Interviewer: What is the target?

Designer: It is a DUF4412 domain-containing protein from Flavobacterium, possibly just one domain of it. The binder is a 94-residue minibinder.

Interviewer: The target's sequence is: MKKITLLLAALVLSATHSYAQIKVTKIKNKDKDHYIATVIGYPVTGVYSYVNQIEPITILNPDGTGIMQNEDLVKENIIWGIECTESGVPVFKEGFNSASYSFWYKKSDTAKSKSEDENEWILQSFSIHHDKMKMFISGERVKEYIE

The starting binder's is: SVRVTVPGNNRLREGVDVRVKVETDRGDEESFDLDAKKPAGALTAPLDGVDQFVIIVEVNGEEVFNSPAIDVANLPREAAVARADMARALRRLE

Structure prediction before any mutation:
């Protein structure tokens, strides 16, 4: 009886610990609140690039940090997330060939002295094409995944 | 209907073959091809009974741009965003 009770308690603790790992961050854009997370049920973290190109590169880290590189090839530190509800449920639109999400990012201010008005959050589309097993930022930067 | 145009301002390199496609949720496809000798093109895709479509750009048979699904009910806004992204992708081929 004690061994079975300890096993059930360990199983319950493991499940509740898994739920506690989802972090939701509140952001503001144009006087509206949005919520973002880095976990949406697909492996969205990692490296995105243009097809058959090494640069410009985009790196999305699990902790909500990352790197964004544009045509000038300067690597910018960013913070990022995928829009969700306040409770962490991803907000998306189901389409006939893909699901569409909202990808938010902004430049990290290394000085941390800049006002929020000078570092506006940028919204881009993020799409998951299930039949191709590919994820796209703005239709161009791509990462493949395995289900 | 939806019309997609490339006005020919992008100077494509020799050996770069571009196809611009519209695919609909009814399985219809319209496309046009571009290359260094024919840098401009257009298509018109009928939207009768269509709720959604996507814009795709292929270069030498490989998809280099895939728009999200575009809602016909939200034209022209969603199409304008996808066209701007498409135009940016085409400039990378110069």
């Amino acid at each position: 009886m004690k061994k079975i009770t300890l096993l059930l308690a360990a199983l319950v603790l493991s499940a509740t610990h898994s739920y506690a790992q989802i972090k939701v961050t509140k952001i503001k854009n144009k006087d509206k609140d949005h919520y973002i997370a880095t976990v949406i049920g697909y492996p969205v973290t990692g490296v995105y690039s243009y097809v058959n190109q090494i640069e410009p590169i985009t790196i999305l880290n699990p902790d909500g940090t990352g790197i964004m590189q544009n045509e000038d090839l300067v690597k910018e530190n960013i913070i990022w997330g995928i829009e969700c509800t306040e409770s962490g449920v991803p907000v998306f639109k189901e389409g006939f060939n893909s699901a569409s999400y909202s990808f938010w990012y902004k430049k990290s201010d290394t000085a941390k002295s800049k006002s929020e008005d000078e570092n506006e959050w940028i919204l881009q589309s993020f799409s998951i094409h299930h039949d191709k097993m590919k994820m796209f930022i703005s239709g161009e930067r791509v990462k493949e995944y395995i289900e | 209907s939806v019309r997609v145009t490339v006005p020919g301002n992008n100077r494509l390199r020799e050996g770069v073959d571009v196809r611009v496609k519209v695919e609909t949720d009814r399985g219809d496809e319209e496309s046009f091809d571009l290359d260094a000798k024919k840098p401009a093109g257009a298509l018109t895709a009928p939207l009768d009974g269509v709720d959604q479509f996507v814009i795709i750009v292929e270069v030498n048979g490989e998809e280099v741009f895939n728009s999200p699904a575009i809602d016909v009910a939200n034209l022209p806004r969603e199409a304008a965003v996808a066209r701007a992204d498409m135009a940016r992708a085409l400039r990378r081929l110069e």

Where is the site?

Designer: It spans target strands and loops, with aromatic residues such as Tyr50, Phe96 and Phe136 and charged ones such as Glu71, Lys93, Lys132 and Glu140. All structures and binding outcomes here are computed, not measured. Each candidate is built on and compared with the incumbent, the best design so far.

Interviewer: How does S67T alter the predicted interaction?

Designer: It diminishes it, so the starting design stays. In this binder loop, serine and threonine both just graze target His129, while binder Ala89 loses a backbone hydrogen bond to target Glu140. Threonine's branching may suit the loop poorly.

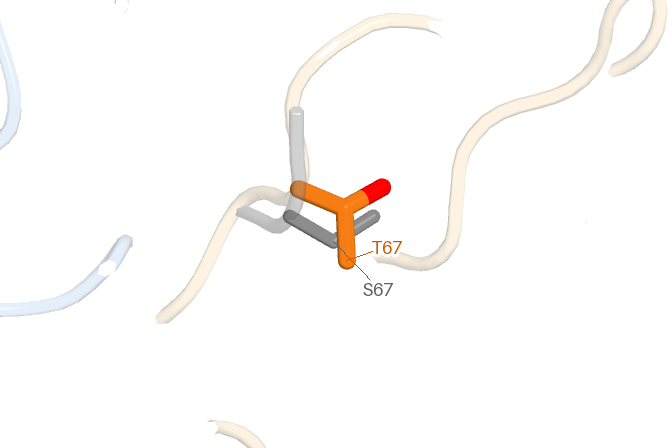
S67T, with no target residue near enough to draw; in close-ups the old side chain is gray, the new one orange and target residues blue. Each close-up shows one of several predicted models, with close polar atoms joined by dashes; only those that persist from model to model count as bonds in the text.

Interviewer: In the model, do V59L and E94Q tighten or loosen the complex?

Designer: They tighten it, and this candidate becomes the incumbent. Neither binder position, 59 in a strand or 94 at the chain's end, keeps in touch with the target before or after. Ala89's bond to Glu140 disappears here too, so losing it need not be costly. The contacts don't explain the gain, and neither replacement can be credited alone.

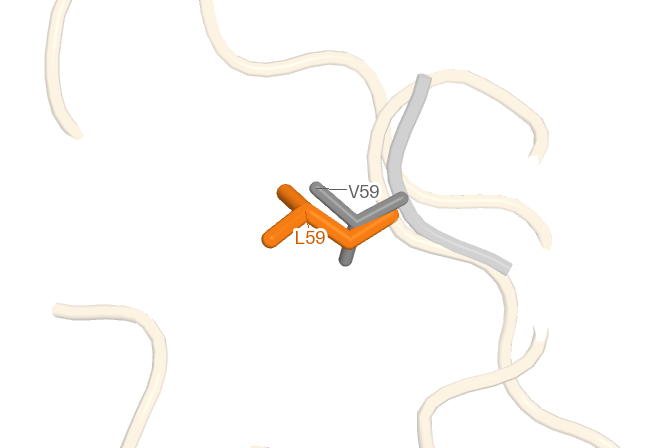
V59L, with no target residue near enough to draw.

Interviewer: Briefly, D85Q with R92Q, and predicted binding?

Designer: They impair it badly. In the binder's helix, Arg92 lies against target Tyr50, hydrogen-bonds to Gln53 and forms a salt bridge with Glu71. Glutamine keeps the Tyr50 contact but offers Glu71 only a hydrogen bond and loses Gln53. Binder Gln85 gains a hydrogen bond to target Ser125, which aspartate only brushed, while several contacts elsewhere vanish. I suspect the lost positive charge, though this pair doesn't isolate it.

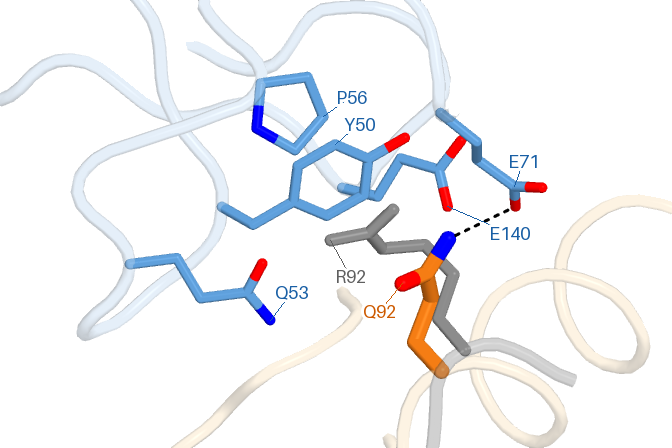
R92Q, with target Tyr50, Gln53, Pro56, Glu71 and Glu140.

Interviewer: True or false: L34I strengthens predicted binding.

Designer: False; it is essentially unchanged, and the incumbent stays. This binder strand position has no lasting contact with the target as either leucine or isoleucine, and the two hydrophobic isomers seem interchangeable here.

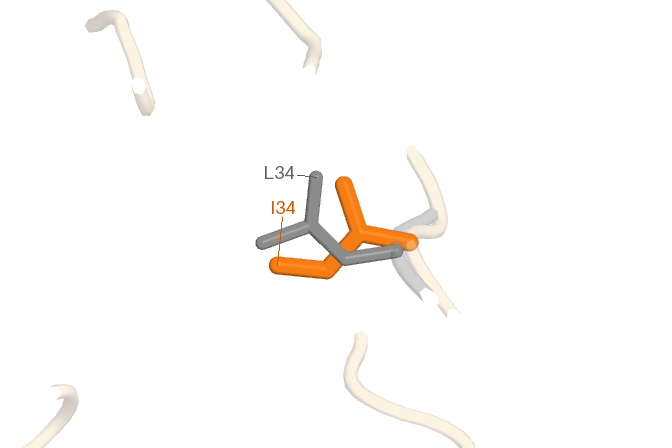
L34I, with no target residue near enough to draw.

Interviewer: If we make F53M, do we lose affinity?

Designer: Yes, predicted affinity falls. Both side chains, on a binder strand, only skim target Phe96. Binder Arg92 loses its hydrogen bond to target Gln53, although it gains some contact with Glu71 and Ala89's backbone bond returns. Perhaps the rigid ring supports the binder's shape better than flexible methionine does.

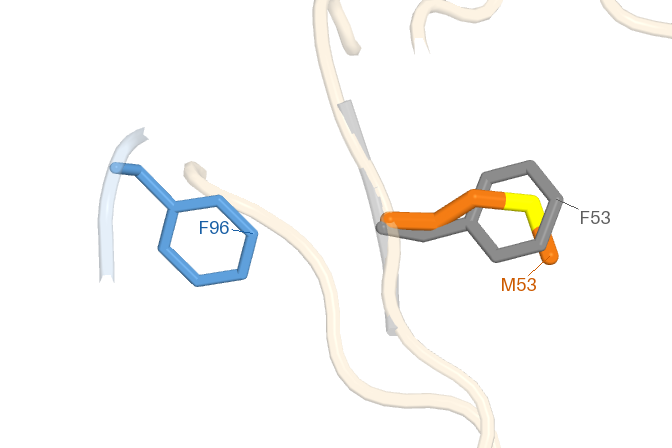
F53M, with target Phe96.

Interviewer: What do L34I, S67L, I70V and P76A together do to the modelled interaction?

Designer: They diminish it greatly. The model cannot place this binder reliably, so there are no new contacts to read. Of the original residues, only Ser67 reaches the target, and faintly. L34I is neutral alone, so suspicion falls on the bulkier loop residue at 67, the smaller one at 70, the proline lost from the helix, or some combination.

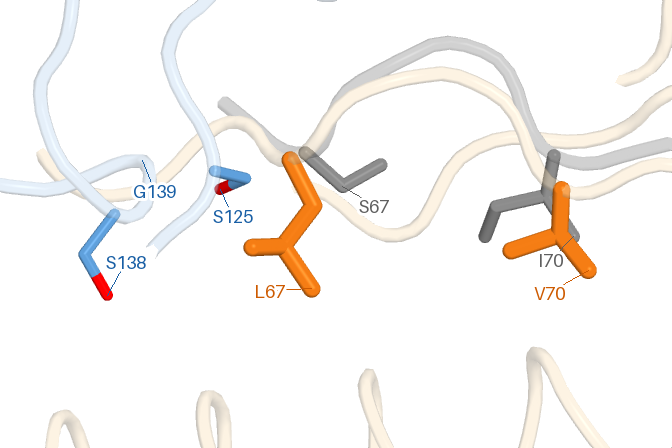
S67L and I70V, with target Ser125, Ser138 and Gly139.

Interviewer: Do D25N and E62R make the computed complex tighter or looser?

Designer: Neither; it is about the same, and they aren't kept. Binder loop residue 25 rests against target Phe96 whether charged or neutral. On the binder strand, Glu62 touches target Val51, whereas arginine touches Asn52. Neither contact is a salt bridge, which may be why the charge changes are tolerated.

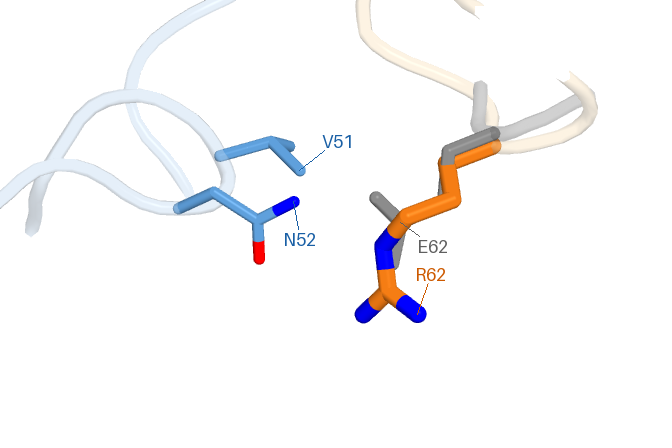
E62R, with target Val51 and Asn52.

Interviewer: In brief, what is the prediction for E78D?

Designer: It impairs binding. Glu78, in the binder's helix, forms a salt bridge with target Lys93, and so does aspartate. The contacts therefore don't explain the loss, though a side chain one carbon shorter may reach the lysine less comfortably.

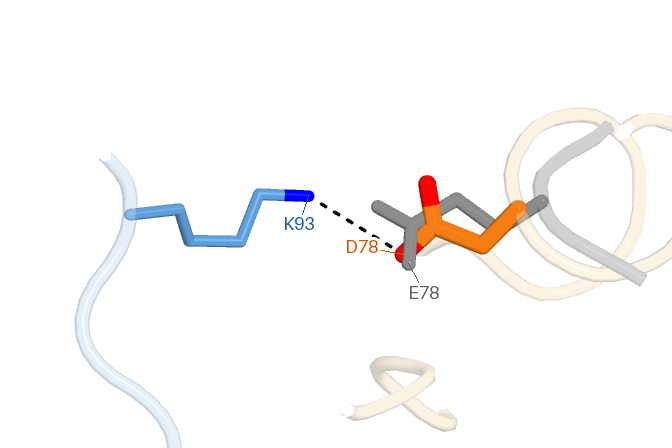
E78D, with target Lys93.

Interviewer: True or false: N9D, N10L, R77E and V81A together strengthen binding in the model.

Designer: True, predicted binding improves, and all four enter the incumbent. Binder positions 9 and 10 are in a loop, 77 and 81 in the helix, and none holds a contact with the target in either form. Binder Pro68 even loses its contact with target Ser127. The binder becomes more negative and alanine favors helices, so charge or folding could matter, but the contacts offer no explanation and no single replacement is isolated.

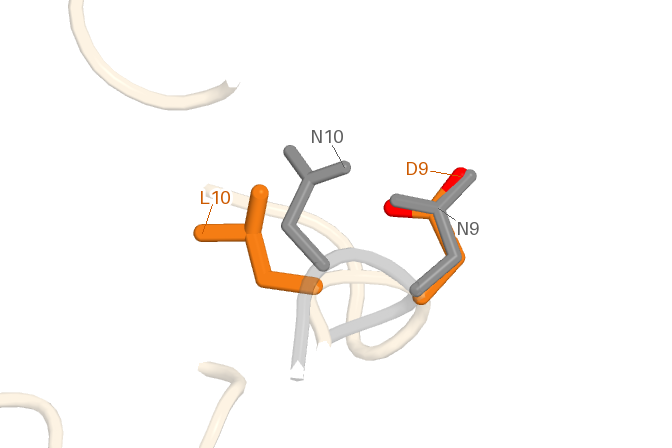
N9D and N10L, with no target residue near enough to draw.

Interviewer: Do F65Y and A69E cost us affinity?

Designer: Yes, it is predicted to fall. On the binder strand, tyrosine meets target Gly139 just as phenylalanine does. In the loop, Glu69 keeps alanine's backbone bond to target Lys93 and its contact with Phe96, then adds contact with Gly95 and hydrogen bonds to Asn97 and Ser98. Extra contacts need not help: stripping water from a carboxylate may cost more than they repay. The tyrosine's hydroxyl could also be responsible.

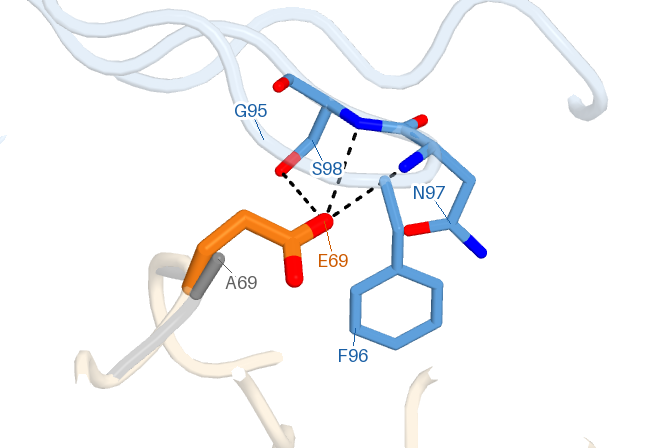
A69E, with target Gly95, Phe96, Asn97 and Ser98.

Interviewer: How do D25T, E62Q, E63Y and D71L alter the computed interaction?

Designer: It is sharply diminished, and no trustworthy arrangement of the complex emerges. In the incumbent, Asp25 touches target Phe96, Glu62 meets Val51 and Asn52, and Glu63 and Asp71 form salt bridges with Lys132 and Lys93. Removing all these acids, including the lysines' partners, plausibly undoes the charge match, but I can't apportion the loss.

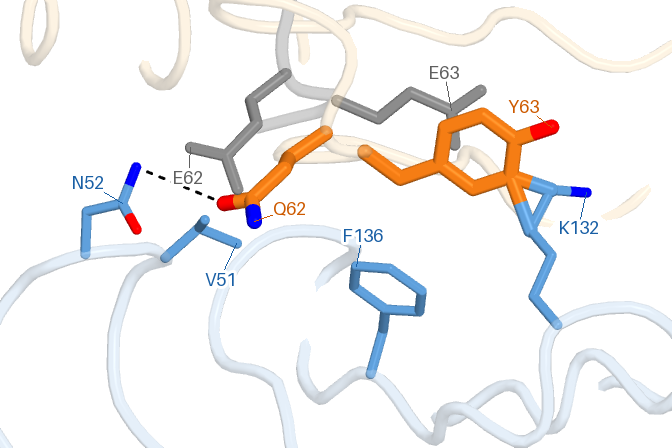
E63Y and E62Q, with target Val51, Asn52, Lys132 and Phe136.

Interviewer: Does S67P tighten or loosen the modelled complex?

Designer: It tightens it, giving a new incumbent. Serine only grazes target His129, while proline lightly touches Ser98, Ser127 and Gly139 as well. Its neighbors change more: binder Asn66 gains a backbone hydrogen bond to His129, and Pro68 settles against target Ser100 and Ser125. That comes despite losing the hydrogen bonds from Asn66 to target Lys132 and from Ala69 to Lys93. I infer that proline's ring holds the loop in a favorable shape, which threonine's extra bulk doesn't achieve.

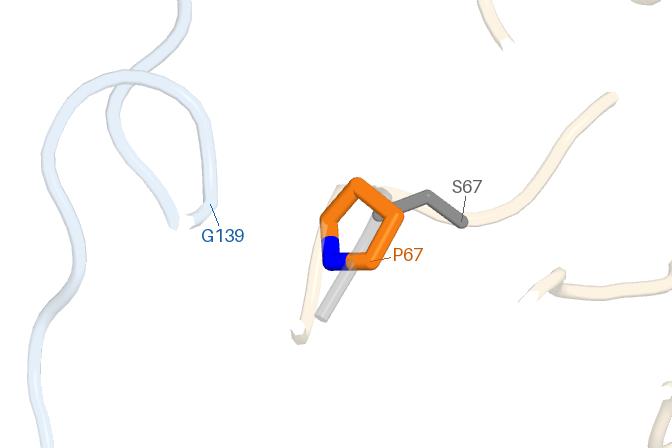
S67P, with target Gly139.

Interviewer: Briefly, D25N with E63P, and expected binding?

Designer: No real effect, so the incumbent stands. Asn25 again keeps the contact with target Phe96. On the binder strand, Pro63 lies against target Lys132 in place of glutamate's salt bridge. Binder Glu62 trades its hydrogen bond to Asn52 for a salt bridge with target Lys134, which may compensate. Binder Glu78's bridge and Phe65's contact with Gly139 also drop out without evident cost.

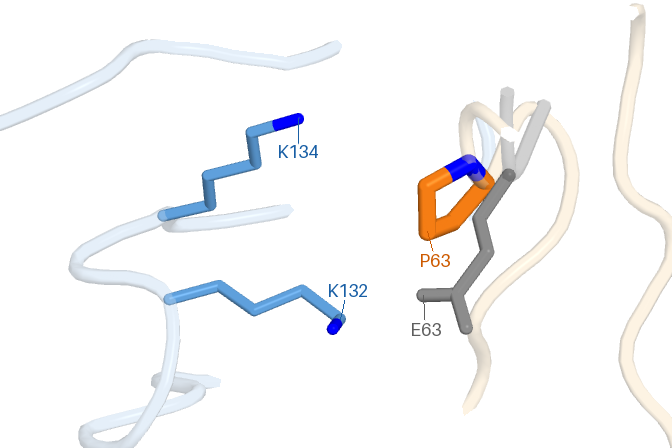
E63P, with target Lys132 and Lys134.

Interviewer: True or false: N66W with P67H improves predicted binding.

Designer: False; it gets weaker. Binder Trp66 keeps asparagine's contacts with target His129 and Phe136 and the backbone pairing with Gly139, and it also reaches Ser98 and Ser127. But the backbone bond to His129 goes, and His67 has no consistent contact, though Ala69 regains its bond to Lys93. Losing proline's constraint could explain this, as could the bulk of tryptophan.

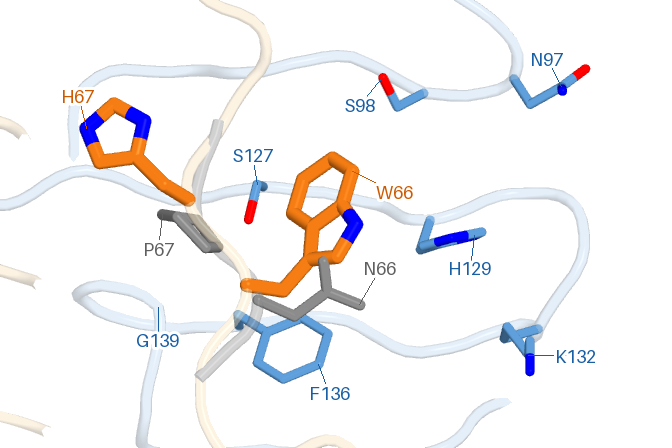
N66W and P67H, with target Asn97, Ser98, Ser127, His129, Lys132, Phe136 and Gly139.

Interviewer: If we make R92A, do we lose affinity?

Designer: Yes, the predicted loss is large. Alanine scarcely reaches target Tyr50 and Gln53, and both the hydrogen bond and the Glu71 salt bridge are gone. A new contact between binder Phe65 and target Glu140 doesn't make up for them. This replacement isolates Arg92 and agrees with the glutamine candidate: the position appears to need both reach and positive charge.

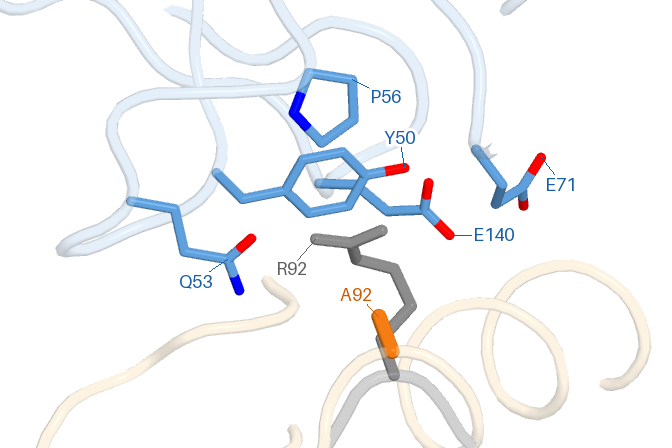
R92A, with target Tyr50, Gln53, Pro56, Glu71 and Glu140.

Interviewer: What does A89P do to the predicted interaction?

Designer: It diminishes it severely. Both residues sit against target Glu140, and binder Phe65 now touches it too, so the contacts don't account for the drop. Proline lacks the backbone hydrogen a helix needs, and it probably distorts the stretch that presents binder Arg88 and Arg92.

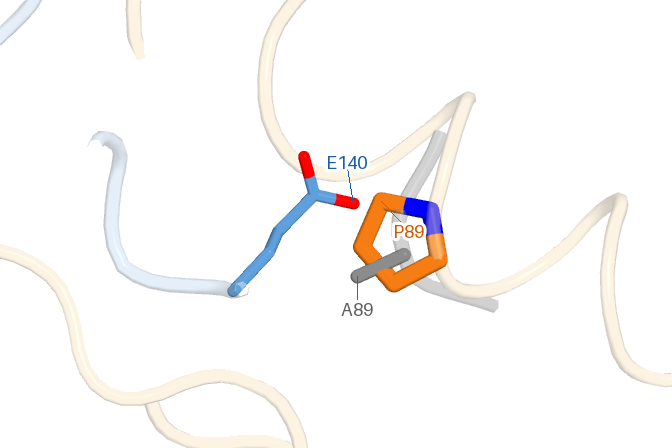
A89P, with target Glu140.

Interviewer: In the model, do E63L and E78I tighten or loosen the complex?

Designer: They loosen it, and are dropped. Binder Leu63 touches target Lys132 without a salt bridge, Ile78 no longer engages Lys93, and Phe65 loses contact with Gly139. Those same bridges disappear harmlessly in the E63P candidate, but that one gains a bridge to Lys134 and still carries Glu78. Uncompensated loss of charge is thus a plausible cause.

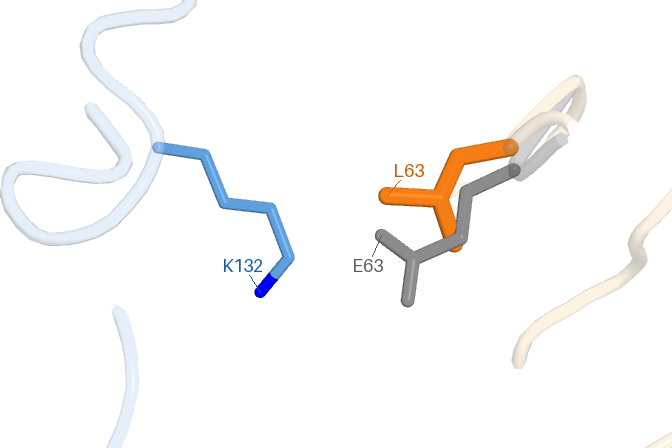
E63L, with target Lys132.

Interviewer: Which design comes out best overall?

Designer: The one carrying N9D, N10L, V59L, S67P, R77E, V81A and E94Q. It is predicted to bind far better than the start, with a confidently modelled interface. Its sequence is: SVRVTVPGDLRLREGVDVRVKVETDRGDEESFDLDAKKPAGALTAPLDGVDQFVIIVELNGEEVFNPPAIDVANLPEEAAAARADMARALRRLQ

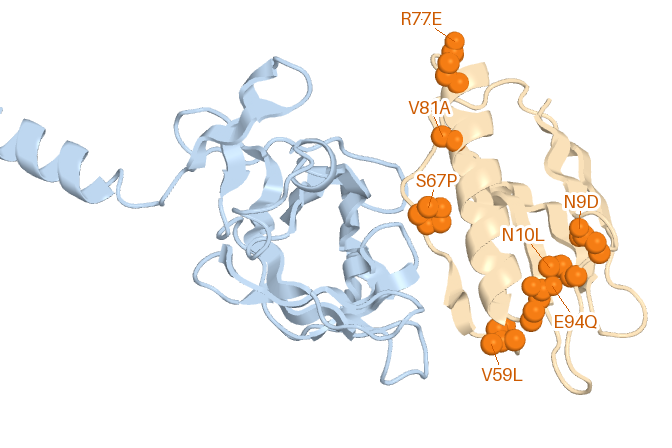
The final complex, with the target pale blue, the binder pale orange and side chains that differ from the start as orange spheres.

Interviewer: So what does this target want from a binder?

Designer: The predictions favor an intact helix presenting arginine at 92 to target Tyr50, Gln53 and Glu71, with binder Arg88 and a small Ala89 meeting Glu140. They favor proline at 67, flanked by Asn66, which bonds to the target at His129 and Gly139, and Pro68, which lies against the target's serines. Binder Asp25, Gln52, Val54 and Ala69 gather around target Phe96, and Phe53 is preferred to methionine. Acids at binder 63, 71 and 78 face the target's lysines, with glutamate preferred to aspartate at 78, while 25 and 62 tolerate some variation.

The predictions argue against shortening or neutralizing Arg92, putting proline at 89, removing several acids at once, or enlarging loop residues merely to add contacts. Replacements away from the interface can also improve predicted binding, although the contacts don't reveal why.